The starting design is an antibody Fv that sits across strands, helices and loops of its target, a bacterial GIY-YIG domain-containing protein. Every structure and outcome described here is a model's prediction, and none comes from an experiment.

Target: MYYVYILQSEKDKSRYIGATADLQKRVKQHNGHGTKSTKLKTPYILLWYCTFVEKEKAYAFEKYLKSSSGYAFTKKRLI

Starting design: VH: EVQLVQSGAEVKKPGASVKVSCKASGYTFTKHNIHWVRQAPGQGLEWIGGIVPGIGLAFYRRKFQGRVTMTADTSTSTVYMELSSLRSEDTAVYYCARWDQFEQYYHYWGQGTLVTVSS VL: DVQVTQSPSSLSASVGDRVTITCRSSESVTTSYGVNLLSWYLHKPGKAPQLLIYEASNRASGVPDRFSGSGSGTDFTLTISSLQPEDFATYYCQQTRSAPFTFGQGTKVEIK

In silico complex, binder last:
């Protein structure tokens, strides 16, 4: 099971798009695993996610959401 | 029929913890996030945070970070919210609600759980 | 955080009156494609909140036609065209454009 997700930093309101096989672990890394950049922006709020059975489809969708076409989609329907 | 049924009212002393349950039925439990909202007496509604039930991923409003814990049990289709280090200002009705991430609203709500914190 | 302020905080009205409640956010809650991420809820003591309006102007399923919503950007309005006895309640707007998902302070509609 693979996840594509959108987070928002509650501190600076910046949004992060990612993909992972383990969403809970990845969000814990964003919220508390000691990097200066991620620690300064905590907490992160999950705005949206979806699931894929196939890894390649998840990472293709992540790449799409990060593209200019995917950005328009996220601004229209997701955030 | 979608239903969210919460545990009963609680009376607690300052400094204690409370754990409120929210049992879901009538839909696939893991397909929707559950958010928590509270209302203190004479006050408005306040968003607390939410949880992704299938993986137990919780996220909290900064104000509650460090005092609130949300968990989920997929075998019983139940979400829990635990609030620790209770203060008198935590006296409120606590609601669970099913989040619709596409339409961005709460159509289905639990009946509410009154938590009273008194000395 | 996006601050959401309702006006008035309370009002008294009679059955049959037209009621207007405004909601103002500290920053735009409209997406770049014109989607207004603002909802209206009705709340009565001892009951769960009830969704009335989503995306500023769409009535939720089962909500009577007397309820309507309008607005965009930072300014939104809920209108009840002819107040009924069951409409005496507190009304809340909520923005969901940016976390945390903040509610207005509420508008209590009371019988005159």

Numbering runs sequentially along each chain, and binder residues are marked VH or VL. In CDR-H2, VH Ile55 and Leu57 rest against the target helix bearing Leu23 and Gln24. VH Trp47, Val52, Phe59 and Gln101, with VL Phe101, cover the target strand from Ile45 to Tyr49. CDR-L3 hydrogen-bonds to target Gln8, Lys13 and Arg15, while CDR-L1 meets the helix carrying target Lys75 and Lys76. Each candidate is built on the best design so far, called the template, and compared with it.

The first candidate makes the change VL Val35Arg in CDR-L1, where valine only grazes target Lys76. The predicted effect is positive, and this becomes the template. Arginine hydrogen-bonds to the backbone of target Leu78, so its length probably lets it reach a partner unavailable to valine.

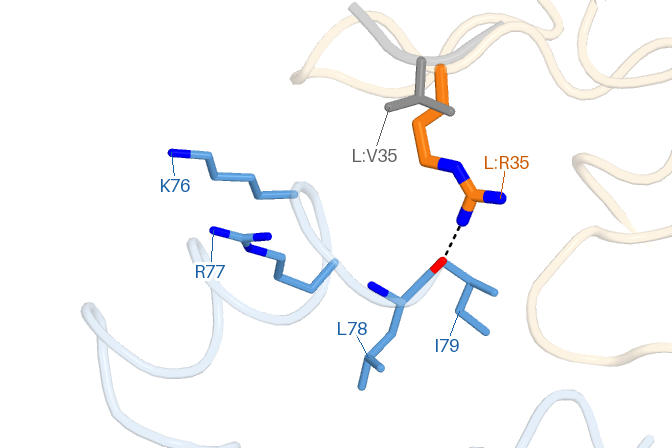
VL Val35Arg beside target Lys76, Arg77, Leu78 and Ile79, with the old side chain gray, the new one orange and the target blue. Here and below, any dashes link polar atoms that lie close in one sampled model; a bond that most other predictions lack is treated as absent in the text.

Next comes VL Glu27Trp, at a CDR-L1 position with no lasting target contact. The predicted effect is neutral, and the template stands. Tryptophan finds no partner either, which may be why such different chemistry matters so little.

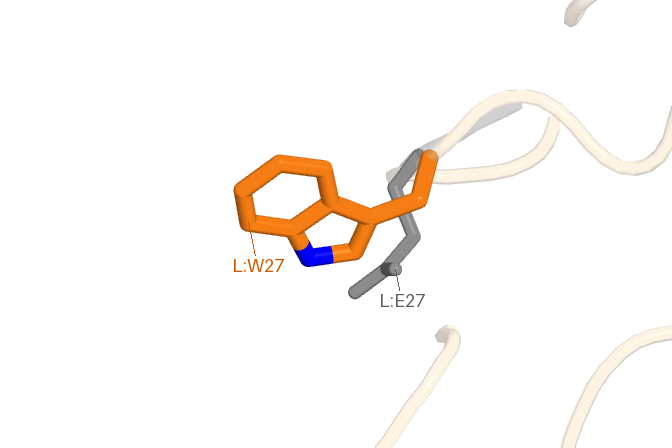
VL Glu27Trp, with no target residue near enough to draw.

VH Gln104Val is paired with VL Arg97Trp. The CDR-H3 glutamine brushes target Ile79; the CDR-L3 arginine bonds through its backbone to target Arg15, with its charge near the like charges of target Arg15 and Lys75. By the score the candidate is about level, and neither change is kept. Valine makes no steady contact, while tryptophan retains the backbone bond. Removing the charge brings no net gain in this pairing.

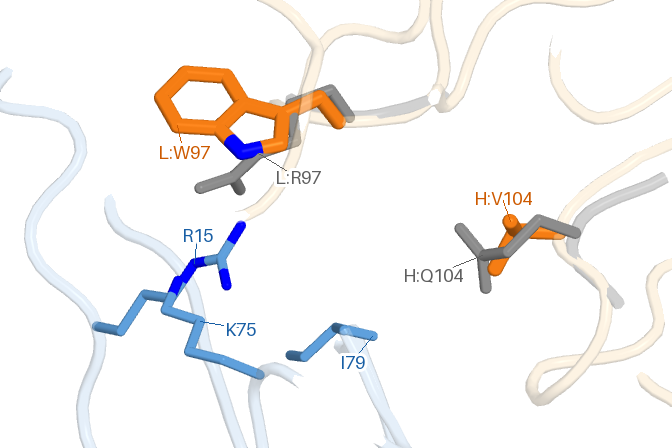
VL Arg97Trp and VH Gln104Val with target Arg15, Lys75 and Ile79.

Now consider VH Gly56Tyr with VL Tyr33Glu. The glycine backbone bonds to target Gln24, and VL Tyr33 lies against target Ala72, Lys75 and Lys76. The candidate is inferior by the score and is dropped. VH Tyr56 keeps the backbone bond. Glutamate touches target Lys76 and forms a salt bridge with Arg77, but leaves Ala72 and Lys75. The charge pair may not repay the lost aromatic packing, though the VH change could also be responsible.

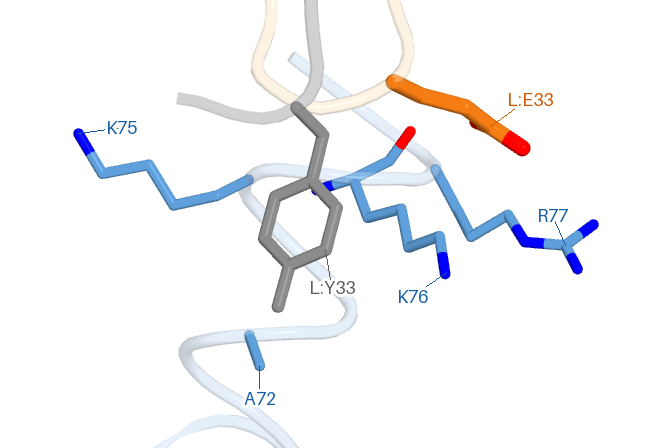
VL Tyr33Glu with target Ala72, Lys75, Lys76 and Arg77.

VH Gly56Asp and VL Arg97Gly revisit the residues whose backbones bond to target Gln24 and Arg15, respectively. Their predicted effect is positive, and both enter the template. The bonds persist, and glycine removes a positive charge from beside target Arg15 and Lys75. Less repulsion may help, but tryptophan also removed that charge without a net gain, so aspartate or glycine's flexibility may contribute.

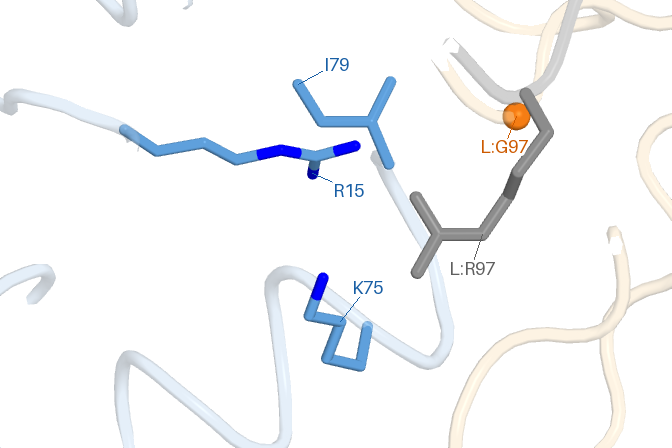
VL Arg97Gly with target Arg15, Lys75 and Ile79.

Within CDR-L1, VL Thr31Asn accompanies VL Leu37Phe. Threonine touches target Lys75 and bonds to its backbone, while leucine has no stable contact. This candidate is superior by the score and becomes the template. Asparagine preserves threonine's contacts and phenylalanine reaches target Ile79, although VL Tyr33 leaves target Ala72. The added hydrophobic packing is a plausible reason, but the two changes cannot be credited separately.

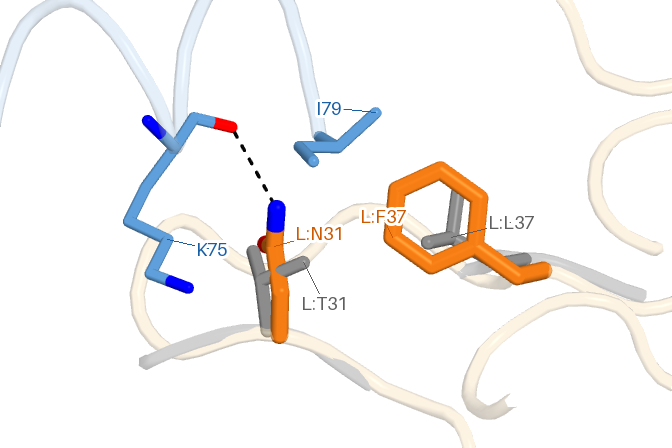
VL Thr31Asn and Leu37Phe with target Lys75 and Ile79.

The next candidate combines VH Gln104Arg and VL Gly97Arg. Glutamine skims target Ile79, and the glycine backbone bonds to target Arg15. The predicted effect is about neutral, so the template is retained. VH Arg104 packs against target Ile79 and bonds to the backbone of target Leu47; VL Arg97 keeps its backbone bond but brings like charge back beside target Arg15. VL Asn31 gains a bond to the target backbone at Ile79, and VL Arg35 switches from target Leu78 to Arg77. New contacts and renewed repulsion may cancel.

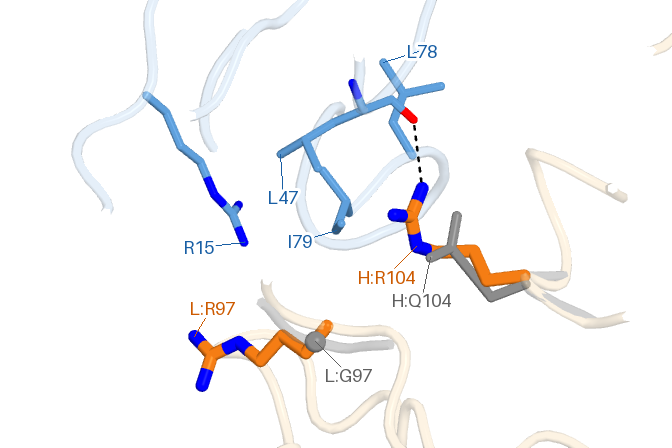
VH Gln104Arg and VL Gly97Arg with target Arg15, Leu47, Leu78 and Ile79.

VH Asp56Gly and VL Asn31Thr restore two starting residues. The aspartate backbone bonds to target Gln24, and asparagine both touches and bonds to target Lys75. The predicted effect is negative, and the template stays. Both hydrogen bonds survive, but threonine does not pack against target Lys75 here, while VL Tyr33 regains target Ala72. These small shifts explain little, though at least one of the replaced residues appears useful.

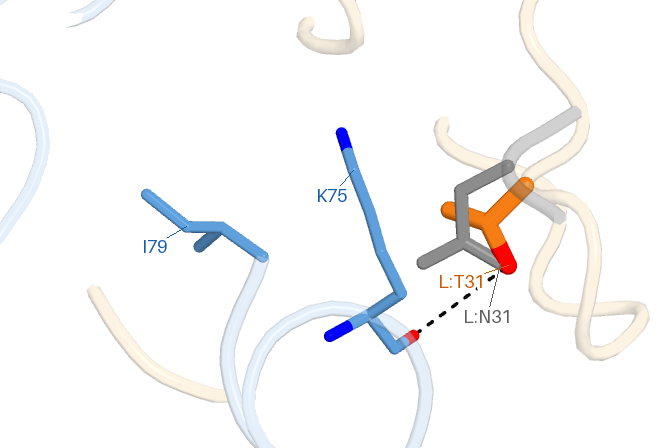
VL Asn31Thr with target Lys75 and Ile79.

Take VH Ile55Leu with VL Pro100Ser. Isoleucine rests on target Tyr3 and Leu23, with a backbone bond to Gln24; proline rests on target Glu10. The candidate is far inferior by the score and is set aside. Leucine reproduces isoleucine's contacts, but serine merely grazes target Lys13. Although VL Ala99 gains packing against target Gln8, VL Gly97 and Ser98 lose their hydrogen bonds, and VL Asp1 loses its salt bridge to target Lys13. Proline may hold CDR-L3 in shape, though a cost from leucine cannot be excluded.

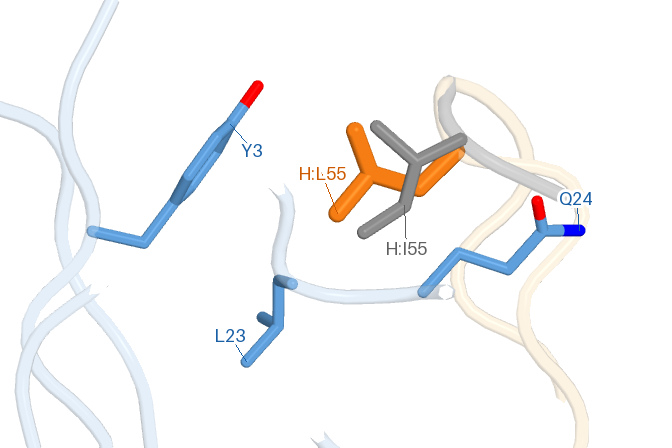
VH Ile55Leu with target Tyr3, Leu23 and Gln24.

VH Phe102Ser comes with VL Ser98Asn. In the template, phenylalanine lies against target Trp48 and Leu78, and serine hydrogen-bonds to target Gln8. The candidate is roughly equal by the score and is not adopted. VL Asn98 maintains the bond, whereas VH Ser102 has no steady partner. The contacts do not explain why the ring can go without a net cost.

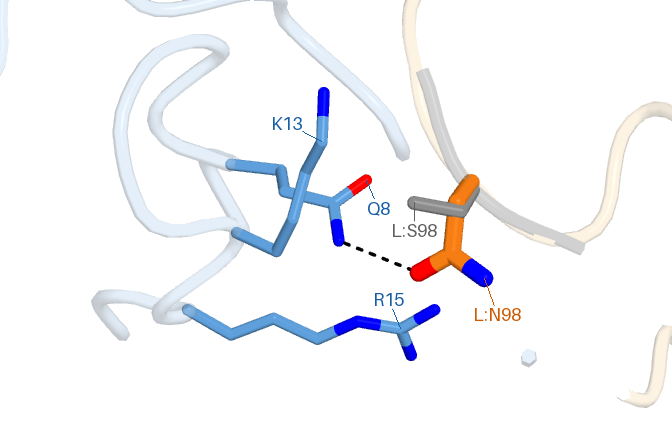
VL Ser98Asn with target Gln8, Lys13 and Arg15.

VL Tyr33Ile and VL Phe37Leu replace two rings, the first against target Lys75 and Lys76, the second against target Ile79. The predicted effect is strongly negative, and both rings stay. Isoleucine contacts only target Lys76, and leucine hardly reaches target Ile79. The smaller side chains probably cover this end of the target less well, with each one's share unresolved.

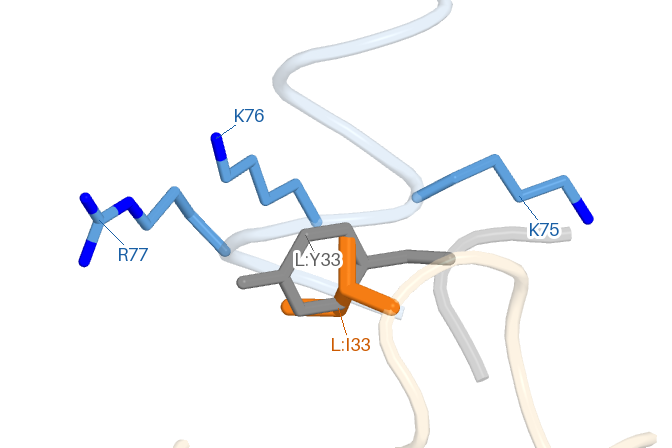
VL Tyr33Ile with target Lys75, Lys76 and Arg77.

Another candidate joins VL Asn31Thr to VL Arg35Tyr, replacing residues that bond to the target backbone at Lys75 and Leu78. By the score it is much inferior, leaving the template unchanged. Threonine keeps asparagine's contacts. Tyrosine lies against target Lys76 and Arg77 and bonds to the latter; VH Phe102 loses target Leu78, and VL Tyr33 regains target Ala72. The new contacts seem a poor substitute for those to target Leu78, though threonine may contribute.

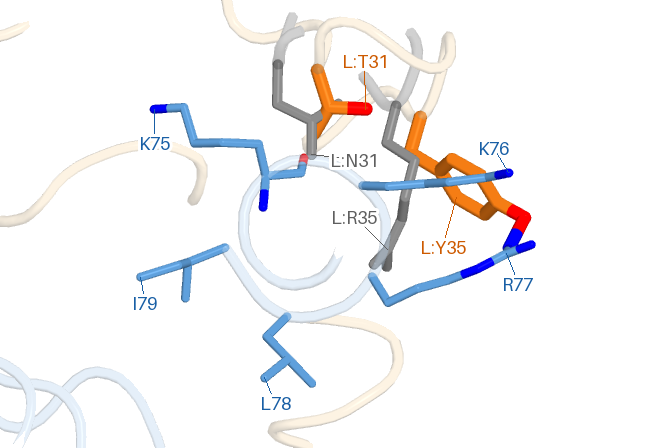
VL Arg35Tyr and Asn31Thr with target Lys75 through Ile79.

VL Asn31Ile and VL Ser98Gln alter side chains that bond to the backbone of target Lys75 and to target Gln8, respectively. A large negative effect is predicted, and neither is carried forward. Isoleucine still touches target Lys75 and glutamine rests on target Lys13, but both bonds disappear. VL Gly97 also loses target Arg15, and VH Phe102 loses target Leu78. Isoleucine's side chain cannot hydrogen-bond and glutamine may be too long, which together could explain the decline.

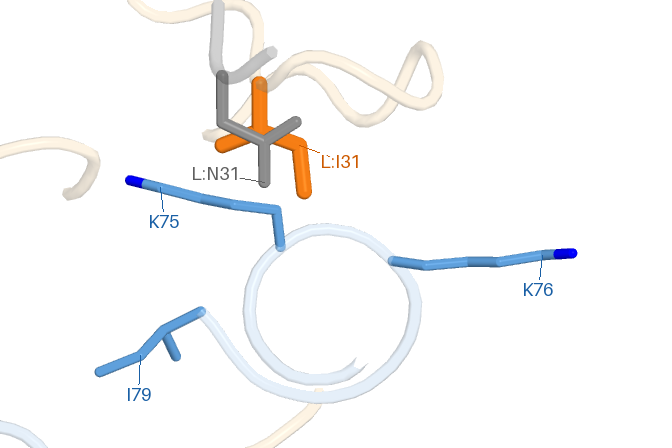
VL Asn31Ile with target Lys75, Lys76 and Ile79.

In VL Arg35Ile with VL Gly97Arg, the outgoing arginine bonds to target Leu78 and the glycine to target Arg15. The result is far inferior by the score and is discarded. Isoleucine only brushes target Lys76. VL Arg97 keeps the backbone bond and adds a bond to target Ile79, but sits near positive target Arg15 and Lys75. Packing is lost between VH Phe102 and target Leu78, and between VL Asn31 and target Lys75. A missing anchor and added repulsion may both count.

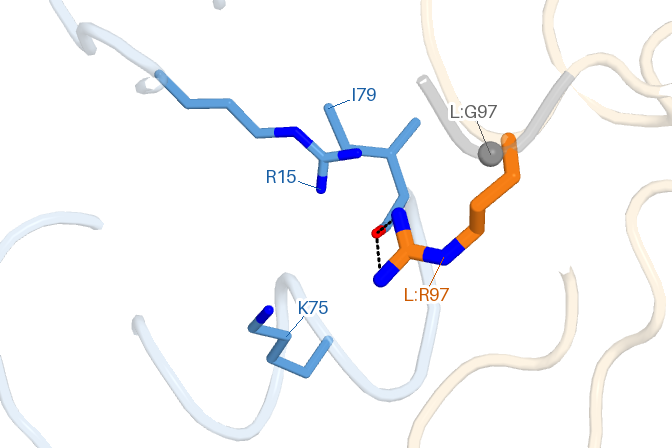
VL Gly97Arg with target Arg15, Lys75 and Ile79.

VL Tyr33Gln is combined with VL Pro100Tyr. The original tyrosine covers target Lys75 and Lys76, and proline meets target Glu10. The predicted effect is sharply negative, so the template holds. No reliable pose emerges from which to read new contacts. The result fits earlier losses involving these positions without isolating either.

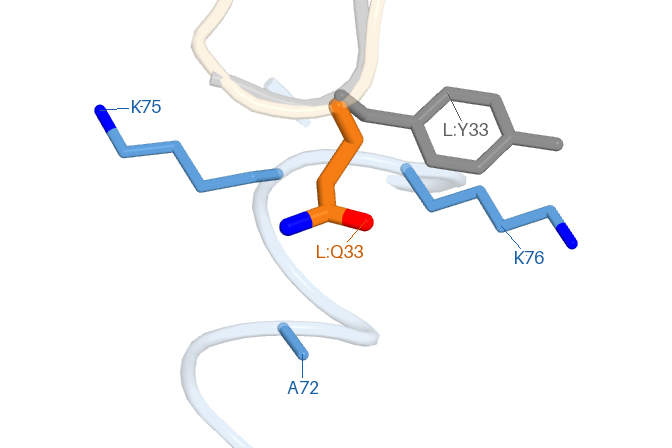
VL Tyr33Gln with target Ala72, Lys75 and Lys76.

VH Gln101Val is tried with VL Arg35Tyr. Glutamine lies against target Trp48 and bonds to the backbone of target Tyr49, while arginine bonds to that of target Leu78. The candidate is far inferior by the score and is not kept. Its placement is too uncertain to assign contacts, so loss of those bonds is only a possible explanation.

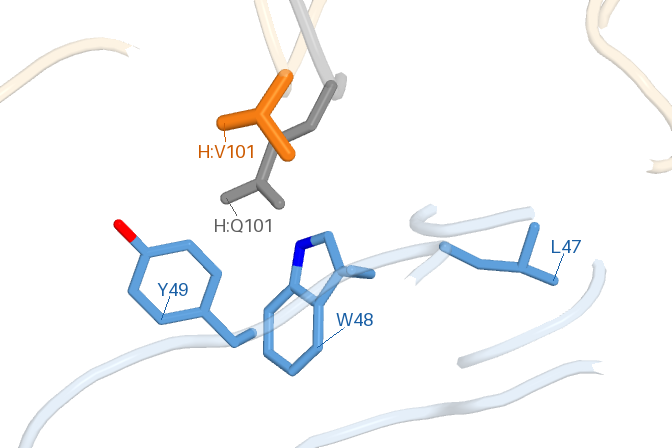
VH Gln101Val with target Leu47, Trp48 and Tyr49.

The best design overall carries VH Gly56Asp and VL Thr31Asn, Val35Arg, Leu37Phe and Arg97Gly. It is far superior to the start by the score, and its interface is predicted with moderate confidence.

Final design: VH: EVQLVQSGAEVKKPGASVKVSCKASGYTFTKHNIHWVRQAPGQGLEWIGGIVPGIDLAFYRRKFQGRVTMTADTSTSTVYMELSSLRSEDTAVYYCARWDQFEQYYHYWGQGTLVTVSS VL: DVQVTQSPSSLSASVGDRVTITCRSSESVTNSYGRNFLSWYLHKPGKAPQLLIYEASNRASGVPDRFSGSGSGTDFTLTISSLQPEDFATYYCQQTGSAPFTFGQGTKVEIK

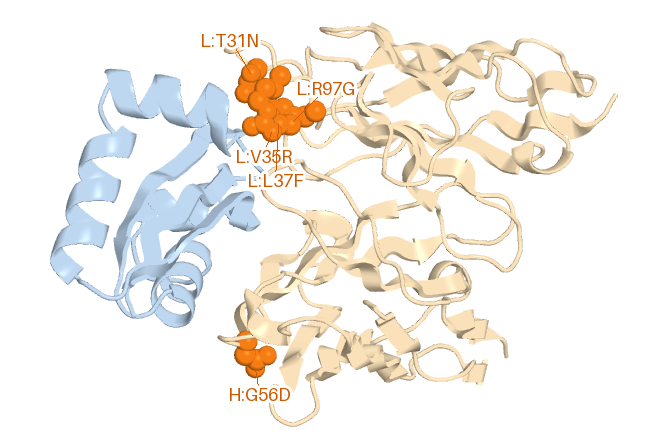
The final complex, with the target pale blue, the binder pale orange and side chains differing from the start as orange spheres.

The predictions favor a CDR-L1 that grips the target's C-terminal end through packing and hydrogen bonds to its backbone. VL Arg35, reaching target Leu78, is the only gain isolated as a single change. Paired changes support asparagine at VL 31 and aromatic rings at VL 33 and 37. In CDR-L3 they favor glycine at VL 97, a short polar side chain at VL 98 for target Gln8, and proline at VL 100. Aspartate is the retained choice at VH 56. Hydrophobic CDR-H2 residues and VH Gln101 cover target Leu23 and the Ile45 to Tyr49 strand, though their individual importance is untested.

The predictions argue against giving up the CDR-L1 rings or the CDR-L3 proline, and against side chains that abandon the hydrogen bonds at VL 31, 35 and 98. Positive charge is best judged locally: arginine is favored where it reaches the target backbone at Leu78, but shows no net benefit beside target Arg15 and Lys75.